# Side-chain substitutions in a minibinder against a bacterial DUF86 protein

The target was a bacterial DUF86 domain-containing protein, or possibly one domain of it. The site spanned helical surfaces near both ends of its chain and the C-terminal loop. The binder was a 69-residue helical miniprotein.

Target sequence: MTPRTIRAEVVLDKAAWVRAMLGELQRLPLATEEQFLSDHRNPAAAESFLRRALEGLLDLGRHILSKGFGEGVVEYKKVAERLAEHGVITGPSGQRLVEMAGYRNRLVHFYDEPTRQELYEICTKQLADVEGVLDEILAWLRRHPERLDTSL

Starting binder: MTLEERLREEIAQARDAFEEGKGLELFRALMRRGERIGDPEERYEYKQAAAFVILDNLPAAGFARARRQ

Modelled complex:
């Protein structure tokens, strides 16, 4: 019996998107908090790029669950949990991705938006976790090449 | 030269496409090239190798490598 497959085109699209958004975040003036806060456009850009990166990553995870495991998971925090439970990412990375899903949920709710100082902390201390989760997903696909559907 | 080595060489020459965000277009072009291979097993191997070489060559931001140390 052949395992369920995941579309390579979607994986590539989402992986490229996440890395592009992380690249944009890396180019922000992050050397000091004072520099970051000196221009109100820096926190606004960080918010936008971070949301887009997290949504890209979590949407990739949702695609993997739907196509690779037959699970129609709606909530982003549940996407993170189910990826770890299936072994697509490690348990610790699943916990970090649940936290990221929490940040993404806060970014879309005006009453609960991260502060500018909180955005600075995320951008300087937690973007490695975002890229690391993506890398674990790609490594999982390399360990399971039969799951990659290269049709267009 | 192996199939993977040829693909890595070709994709390295297309590095500008990755920097311009055209990696998906390159992926689609290589999949269409693979469709022209008549032998089903060779076609599968070509398309699989091309997909993974492209994924390996996506520009990384580099955060995760630093944290592993």
């Amino acid at each position: 019996m052949t395992p369920r497959t995941i579309r390579a085109e979607v994986v590539l699209d989402k992986a490229a998107w996440v890395r592009a958004m992380l690249g944009e975040l890396q180019r922000l003036p992050l050397a000091t908090e004072e520099q970051f806060l000196s221009d109100h456009r820096n926190p606004a850009a960080a918010e936008s790029f971070l949301r887009r990166a997290l949504e890209g990553l979590l949407d990739l995870g949702r695609h993997i669950l739907s196509k690779g495991f037959g699970e129609g998971v709606v909530e982003y925090k549940k996407v993170a949990e189910r990826l770890a439970e299936h072994g697509v990412i490690t348990g610790p990375s699943g916990q970090r991705l649940v936290e990221m899903a929490g940040y993404r949920n806060r970014l879309v709710h005006f009453y609960d938006e991260p502060t500018r100082q909180e955005l600075y902390e995320i951008c300087t201390k937690q973007l490695a976790d975002v890229e690391g989760v993506l890398d674990e997903i790609l490594a999982w696909l390399r360990r399971h090449p039969e799951r990659l559907d290269t049709s267009l | 030269m192996t199939l993977e080595e040829r693909l890595r060489e070709e994709i390295a020459q297309a590095r500008d496409a990755f920097e311009e965000g055209k990696g998906l277009e390159l992926f689609r072009a290589l999949m269409r090239r693979g469709e022209r291979i008549g032998d089903p097993e060779e076609r599968y191997e070509y398309k699989q190798a091309a997909a993974f070489v492209i994924l390996d060559n996506l520009p990384a931001a580099g955060f995760a490598r630093a944290r592993r140390q």

All structures and binding changes were computed, and none was measured in the laboratory. Each variant was made from, and compared with, the best design so far, called the template.

## 1. Positions 47 and 58

The first variant had leucine in place of Lys47, which touched target Thr150, and tryptophan in place of Leu58, a loop residue lying against target Leu12, Ala15, Ala16 and Arg19. Predicted binding was greatly reduced. Leu47 still reached Thr150, but Trp58 lost Ala15 and the backbone hydrogen bond to Arg19. The indole may have been too bulky to sit close to this helix.

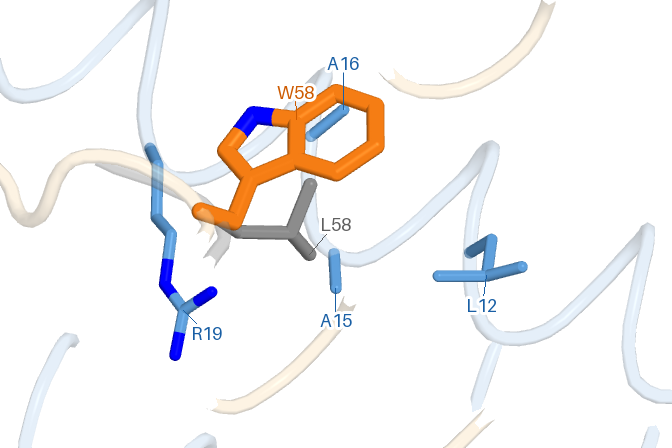
Tryptophan in place of Leu58 beside target Leu12, Ala15, Ala16 and Arg19, with the old side chain gray, the new one orange and target residues blue. Dashes in these pictures mark polar contacts in a single prediction; the text counts only contacts that most of the models share.

## 2. Positions 60 and 63

Glutamate went in place of Ala60, which grazed target Arg19 and Glu131, and leucine in place of Phe63, which rested on target Leu22, Gln26, Leu127, Ala128 and Glu131. Predicted binding was essentially unchanged, and the template stayed. Glu60 remained peripheral. Leu63 lost Leu22 but kept the other contacts, including a backbone hydrogen bond to Glu131, suggesting that an aromatic ring was dispensable.

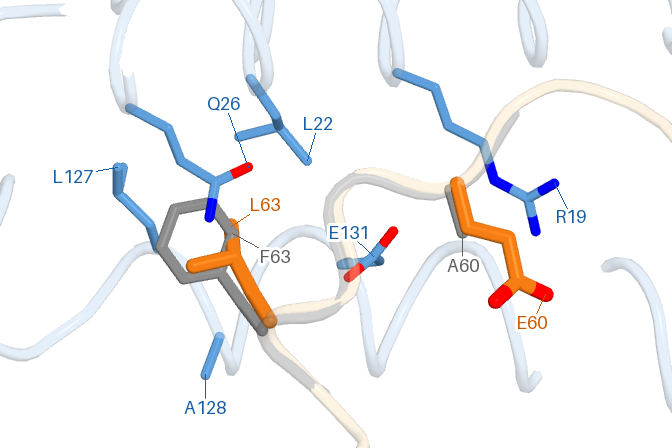
Leucine in place of Phe63 and glutamate in place of Ala60, with target Arg19, Leu22, Gln26 and Glu131.

## 3. Positions 60 and 64

This variant combined leucine in place of the peripheral Ala60 with threonine in place of Ala64, whose backbone bonded to target Glu131. The predicted effect was negative. Neither new residue held a steady contact, and binder residues 58 and 61 lost backbone bonds to target Arg19 and Gln26. The larger side chains may have displaced the loop.

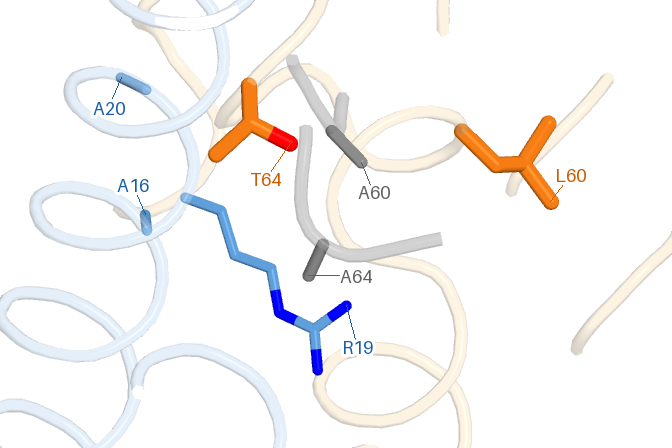
Threonine in place of Ala64 and leucine in place of Ala60 near target Ala16, Arg19 and Ala20, with the old binder laid onto the new pose.

## 4. Positions 31 and 58

Valine was put in place of Met31, which touched target Thr150 and Leu152, and isoleucine in place of Leu58, on the target helix bearing Arg19. Predicted binding improved, and this variant became the template. Val31 kept Leu152, while binder Phe27 picked up Thr150. Ile58 gave up Leu12 and Ala15 but retained Ala16, Arg19 and the backbone bond. Compact branched side chains may have seated better, although neither substitution was tested alone.

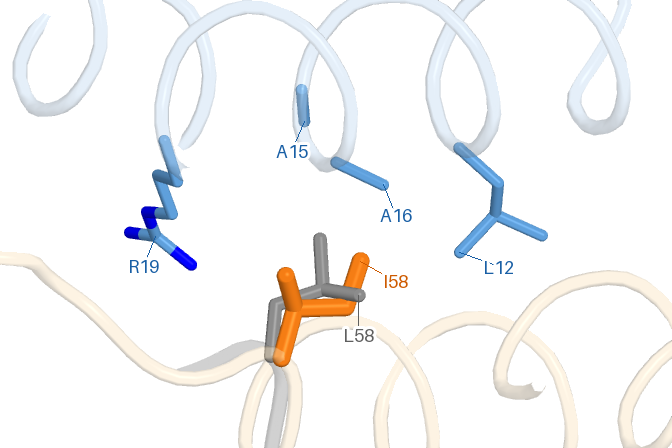
Isoleucine in place of Leu58, with target Leu12, Ala15, Ala16 and Arg19.

## 5. Positions 31 and 54

Serine was introduced in place of Val31, next to target Leu152, and histidine in place of Ile54, against target Leu12. Predicted affinity was much lower. Both new residues kept those partners, but binder Leu24 and Phe27 lost some packing. Polar groups probably made poor covers for the two leucines.

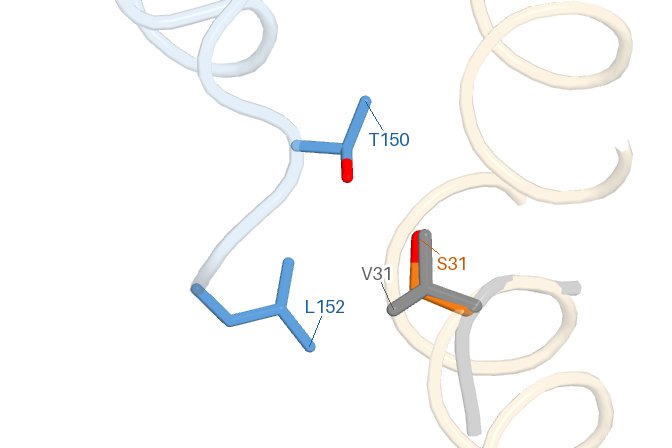
Serine in place of Val31, with target Thr150 and Leu152.

## 6. Positions 31 and 61

Here tyrosine stood in place of Val31, beside target Leu152, and asparagine in place of Ala61, which touched target Leu22 and made backbone bonds to Gln26 and Glu131. The predicted effect was strongly negative. Tyr31 added Thr150, but Asn61 only brushed Gly23 and Gln26, and binder Gly62 lost its bond to Glu131. The polar amide may have unseated the loop.

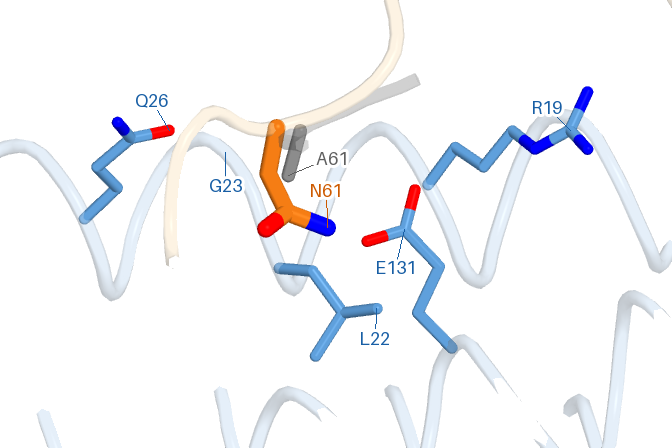
Asparagine in place of Ala61, with target Leu22, Gly23, Gln26 and Glu131.

## 7. Positions 55 and 67

The substitutions were glutamate in place of Leu55, which lay on target Val11 and Leu12, and isoleucine in place of Arg67, which touched target Ala128 and bonded to the Lys125 backbone. Predicted binding was sharply reduced. No reliable pose emerged, so new contacts could not be assigned. Forcing a carboxylate against a hydrophobic surface was a plausible cause.

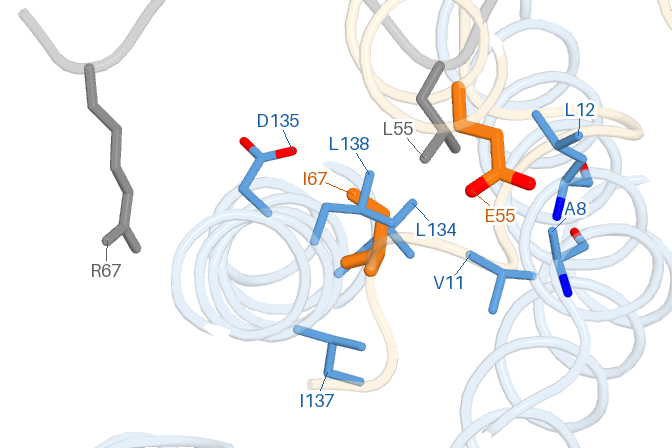
Glutamate in place of Leu55 and isoleucine in place of Arg67, laid onto the earlier pose, with target Val11, Leu12 and Leu138.

## 8. Positions 58 and 67

Methionine in place of Ile58, which contacted target Ala16 and Arg19, was paired with alanine in place of Arg67, near target Lys125 and Ala128. Predicted affinity was lower. Met58 additionally reached Leu12 and Ala15, whereas Ala67 made no lasting contact. Methionine's flexibility or the missing arginine could have outweighed the wider packing.

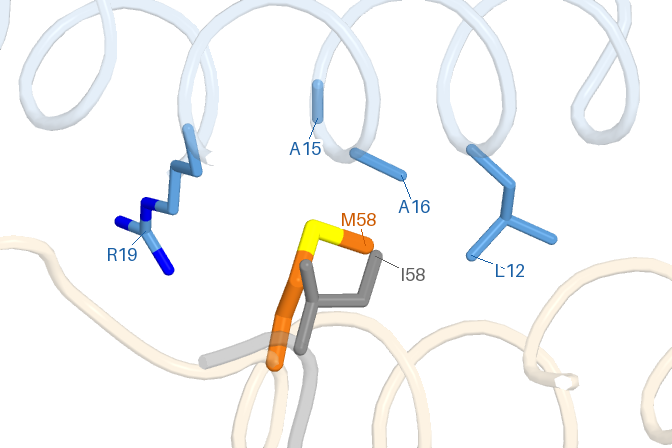
Methionine in place of Ile58, with target Leu12, Ala15, Ala16 and Arg19.

## 9. Positions 27 and 59

Tyrosine went in place of Phe27, which sat among target Ala8, Glu9, Leu12, Thr150 and Leu152, and glutamate in place of Pro59, which skimmed target Arg19. The variant had reduced predicted binding. Tyr27 bonded to the Thr150 backbone but lost Ala8, and Glu59 lay against target Leu138. The new bond may not have repaid the cost of placing polar groups by nonpolar surfaces or of loosening the loop.

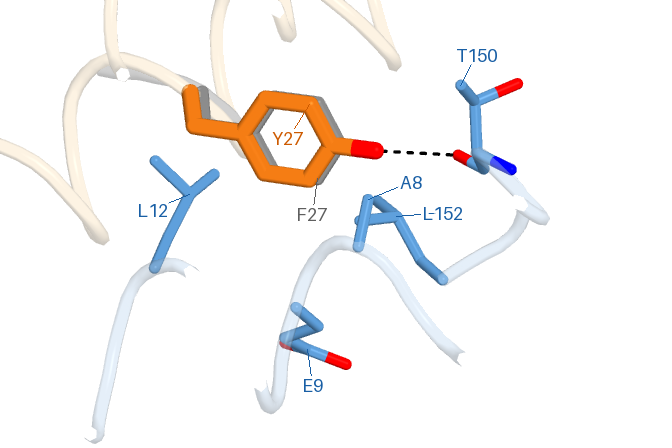
Tyrosine in place of Phe27, with target Ala8, Glu9, Leu12, Thr150 and Leu152.

## 10. Positions 27 and 52

This variant had histidine in place of Phe27, which bridged the target's first helix and tail, and aspartate in place of Phe52, which lay on target Leu141, Arg142, Pro145 and Leu148. Predicted affinity fell steeply. The complex could not be modelled with confidence, probably because large hydrophobic anchors had become polar.

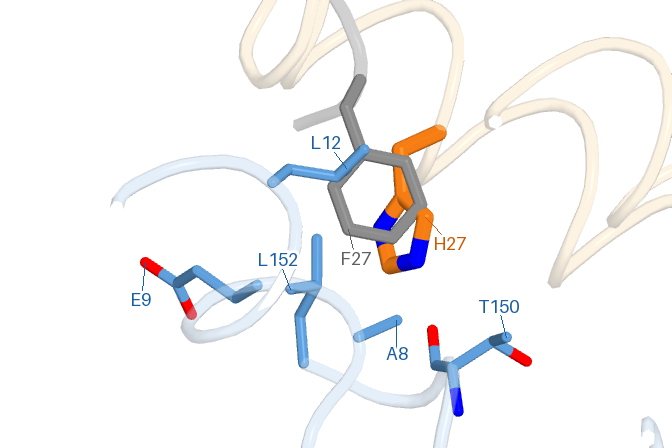
Histidine in place of Phe27, with target Ala8, Glu9, Leu12, Thr150 and Leu152.

## 11. Positions 24 and 67

Tyrosine was placed instead of Leu24, against target Glu9 and Leu12, and methionine in place of Arg67, by target Lys125 and Ala128. The predicted effect was large and negative. Tyr24 kept the same partners, Met67 had no steady ones, and binder Phe27 left target Thr150. Crowding by the ring was possible, but the contacts did not explain so large a drop.

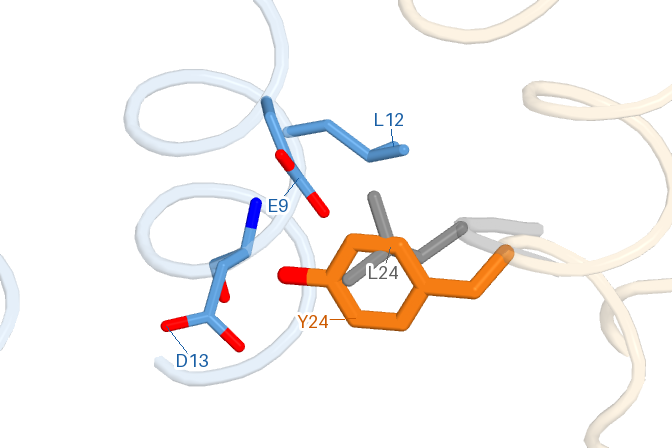
Tyrosine in place of Leu24, with target Glu9, Leu12 and Asp13.

## 12. Positions 28 and 63

Proline went in place of Arg28, which formed a salt bridge with target Glu9 and touched Leu152, and valine in place of Phe63, on the patch around target Leu22 and Leu127. Predicted affinity was about the same, so the template was retained. Pro28 kept only Leu152, and Val63 lost Leu22 but preserved its backbone bond to target Glu131. Neither the salt bridge nor the ring appeared essential, although new contacts with target Arg4 may have compensated.

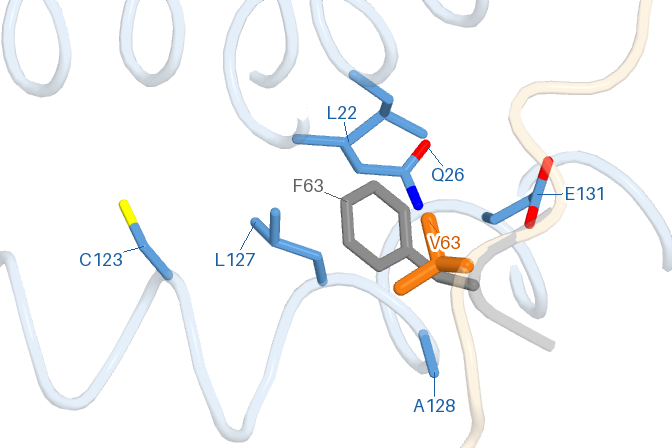
Valine in place of Phe63, with target Leu22, Gln26, Leu127, Ala128 and Glu131.

## 13. Positions 24 and 61

Aspartate in place of Leu24, which touched target Glu9 and Leu12, accompanied serine in place of Ala61, beside target Leu22. Predicted binding was greatly reduced. Asp24 lost its packing and approached target Asp13, where like charges probably repelled. Ser61 kept Leu22 and added a hydrogen bond to target Glu131, but binder Gly62 lost its own.

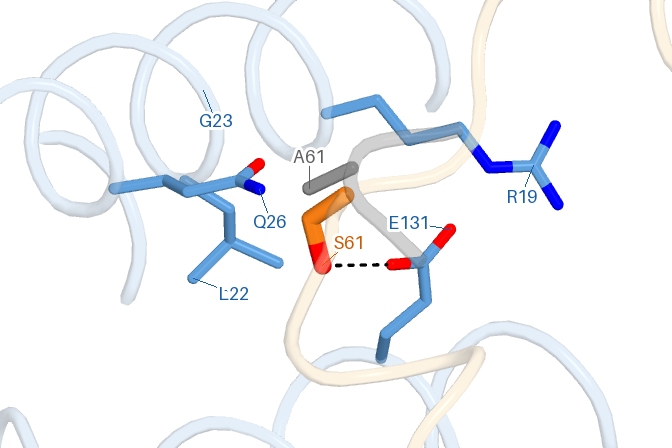
Serine in place of Ala61, with target Leu22, Gln26 and Glu131.

## 14. Positions 49 and 61

Isoleucine was put in place of Ala49, which had no steady target contact, and valine in place of Ala61, near target Leu22, Gln26 and Glu131. Predicted affinity was higher, making this the new template. Val61 packed against both Leu22 and Gln26, keeping the backbone bond to Glu131 but not that to Gln26. Binder Leu55 gained target Leu138. Valine probably filled the space better, although Ile49, still outside the interface, could have helped indirectly.

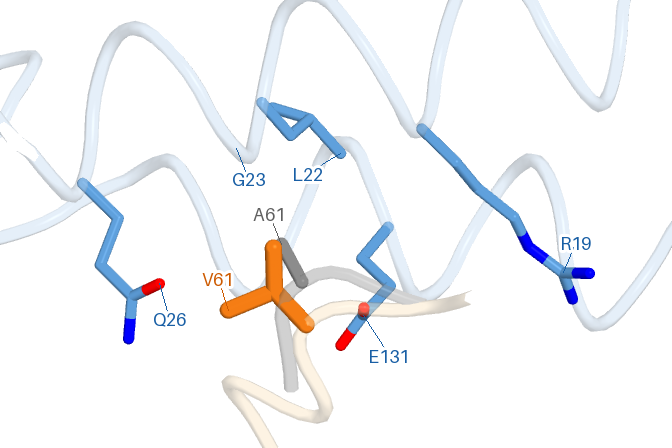
Valine in place of Ala61, with target Leu22, Gly23, Gln26 and Glu131.

## 15. Positions 56 and 61

Glutamate went in place of Asp56, the salt-bridge partner of target Arg142, and alanine in place of Val61, which lay on target Leu22 and Gln26. The predicted effect was negative. The longer Glu56 scarcely reached Arg142, while Ala61 traded packing on Gln26 for the earlier backbone bond. Either the lost salt bridge or the thinner packing could have been responsible.

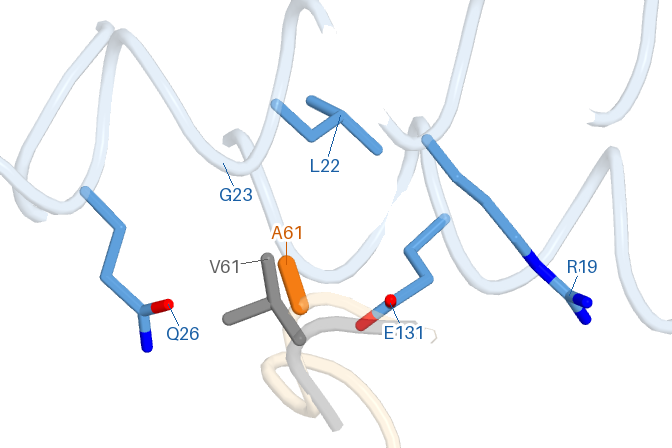
Alanine in place of Val61, with target Leu22, Gly23, Gln26 and Glu131.

## 16. Positions 48 and 51

Asparagine was introduced in place of Gln48, which bonded to the backbone of target Leu148, and arginine in place of Ala51, which lightly touched target Ala8, Leu12, Leu148 and Thr150. Predicted binding dropped substantially, and no dependable pose was obtained. Arginine may have been too large for this mostly nonpolar space, and asparagine too short for the hydrogen bond.

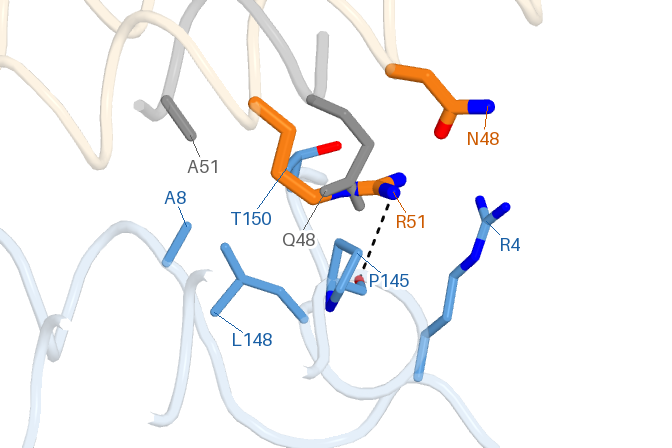
Arginine in place of Ala51 and asparagine in place of Gln48, with target Ala8, Pro145, Leu148 and Thr150.

## Final design

Variant 14 was the best overall, carrying Val31, Ile49, Ile58 and Val61. Its interface was confidently modelled, and its predicted binding was greatly improved over the start.

Final binder: MTLEERLREEIAQARDAFEEGKGLELFRALVRRGERIGDPEERYEYKQIAAFVILDNIPAVGFARARRQ

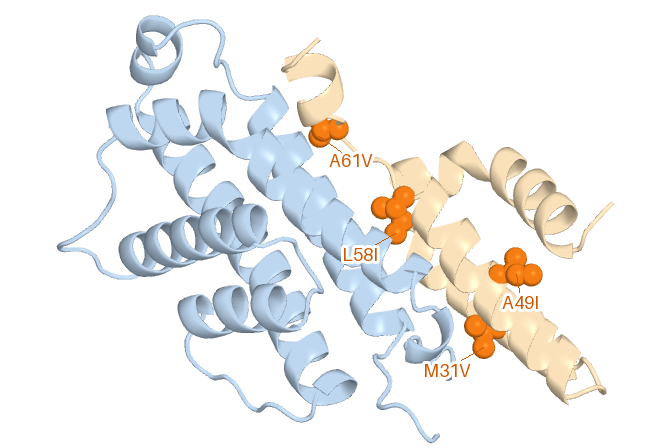
The final complex, with the target pale blue, the binder pale orange and side chains that differ from the start as orange spheres.

## What the predictions favored at this site

Because substitutions came in pairs, preferences at single positions remained inferences. The predictions favored hydrophobic coverage by binder Leu24, Phe27, Ile54 and Leu55 around target Leu12, by Val31 on target Leu152, and by Phe52 on the patch from target Leu141 to Leu148. In the binder loop they favored compact, branched Ile58 and Val61, with backbone bonds to target Arg19 and Glu131. Among polar contacts, binder Asp56 with target Arg142 and binder Gln48 with the target's tail appeared worth keeping.

Binder position 63 tolerated smaller aliphatic side chains, and the Arg28 salt bridge seemed optional. Every variant lacking Arg67 had lower predicted binding, although that residue was not among the final contacts. The predictions argued against polar or charged groups at the hydrophobic positions, especially an acid near target Asp13, and against bulky side chains at binder positions 24, 31, 51 and 58.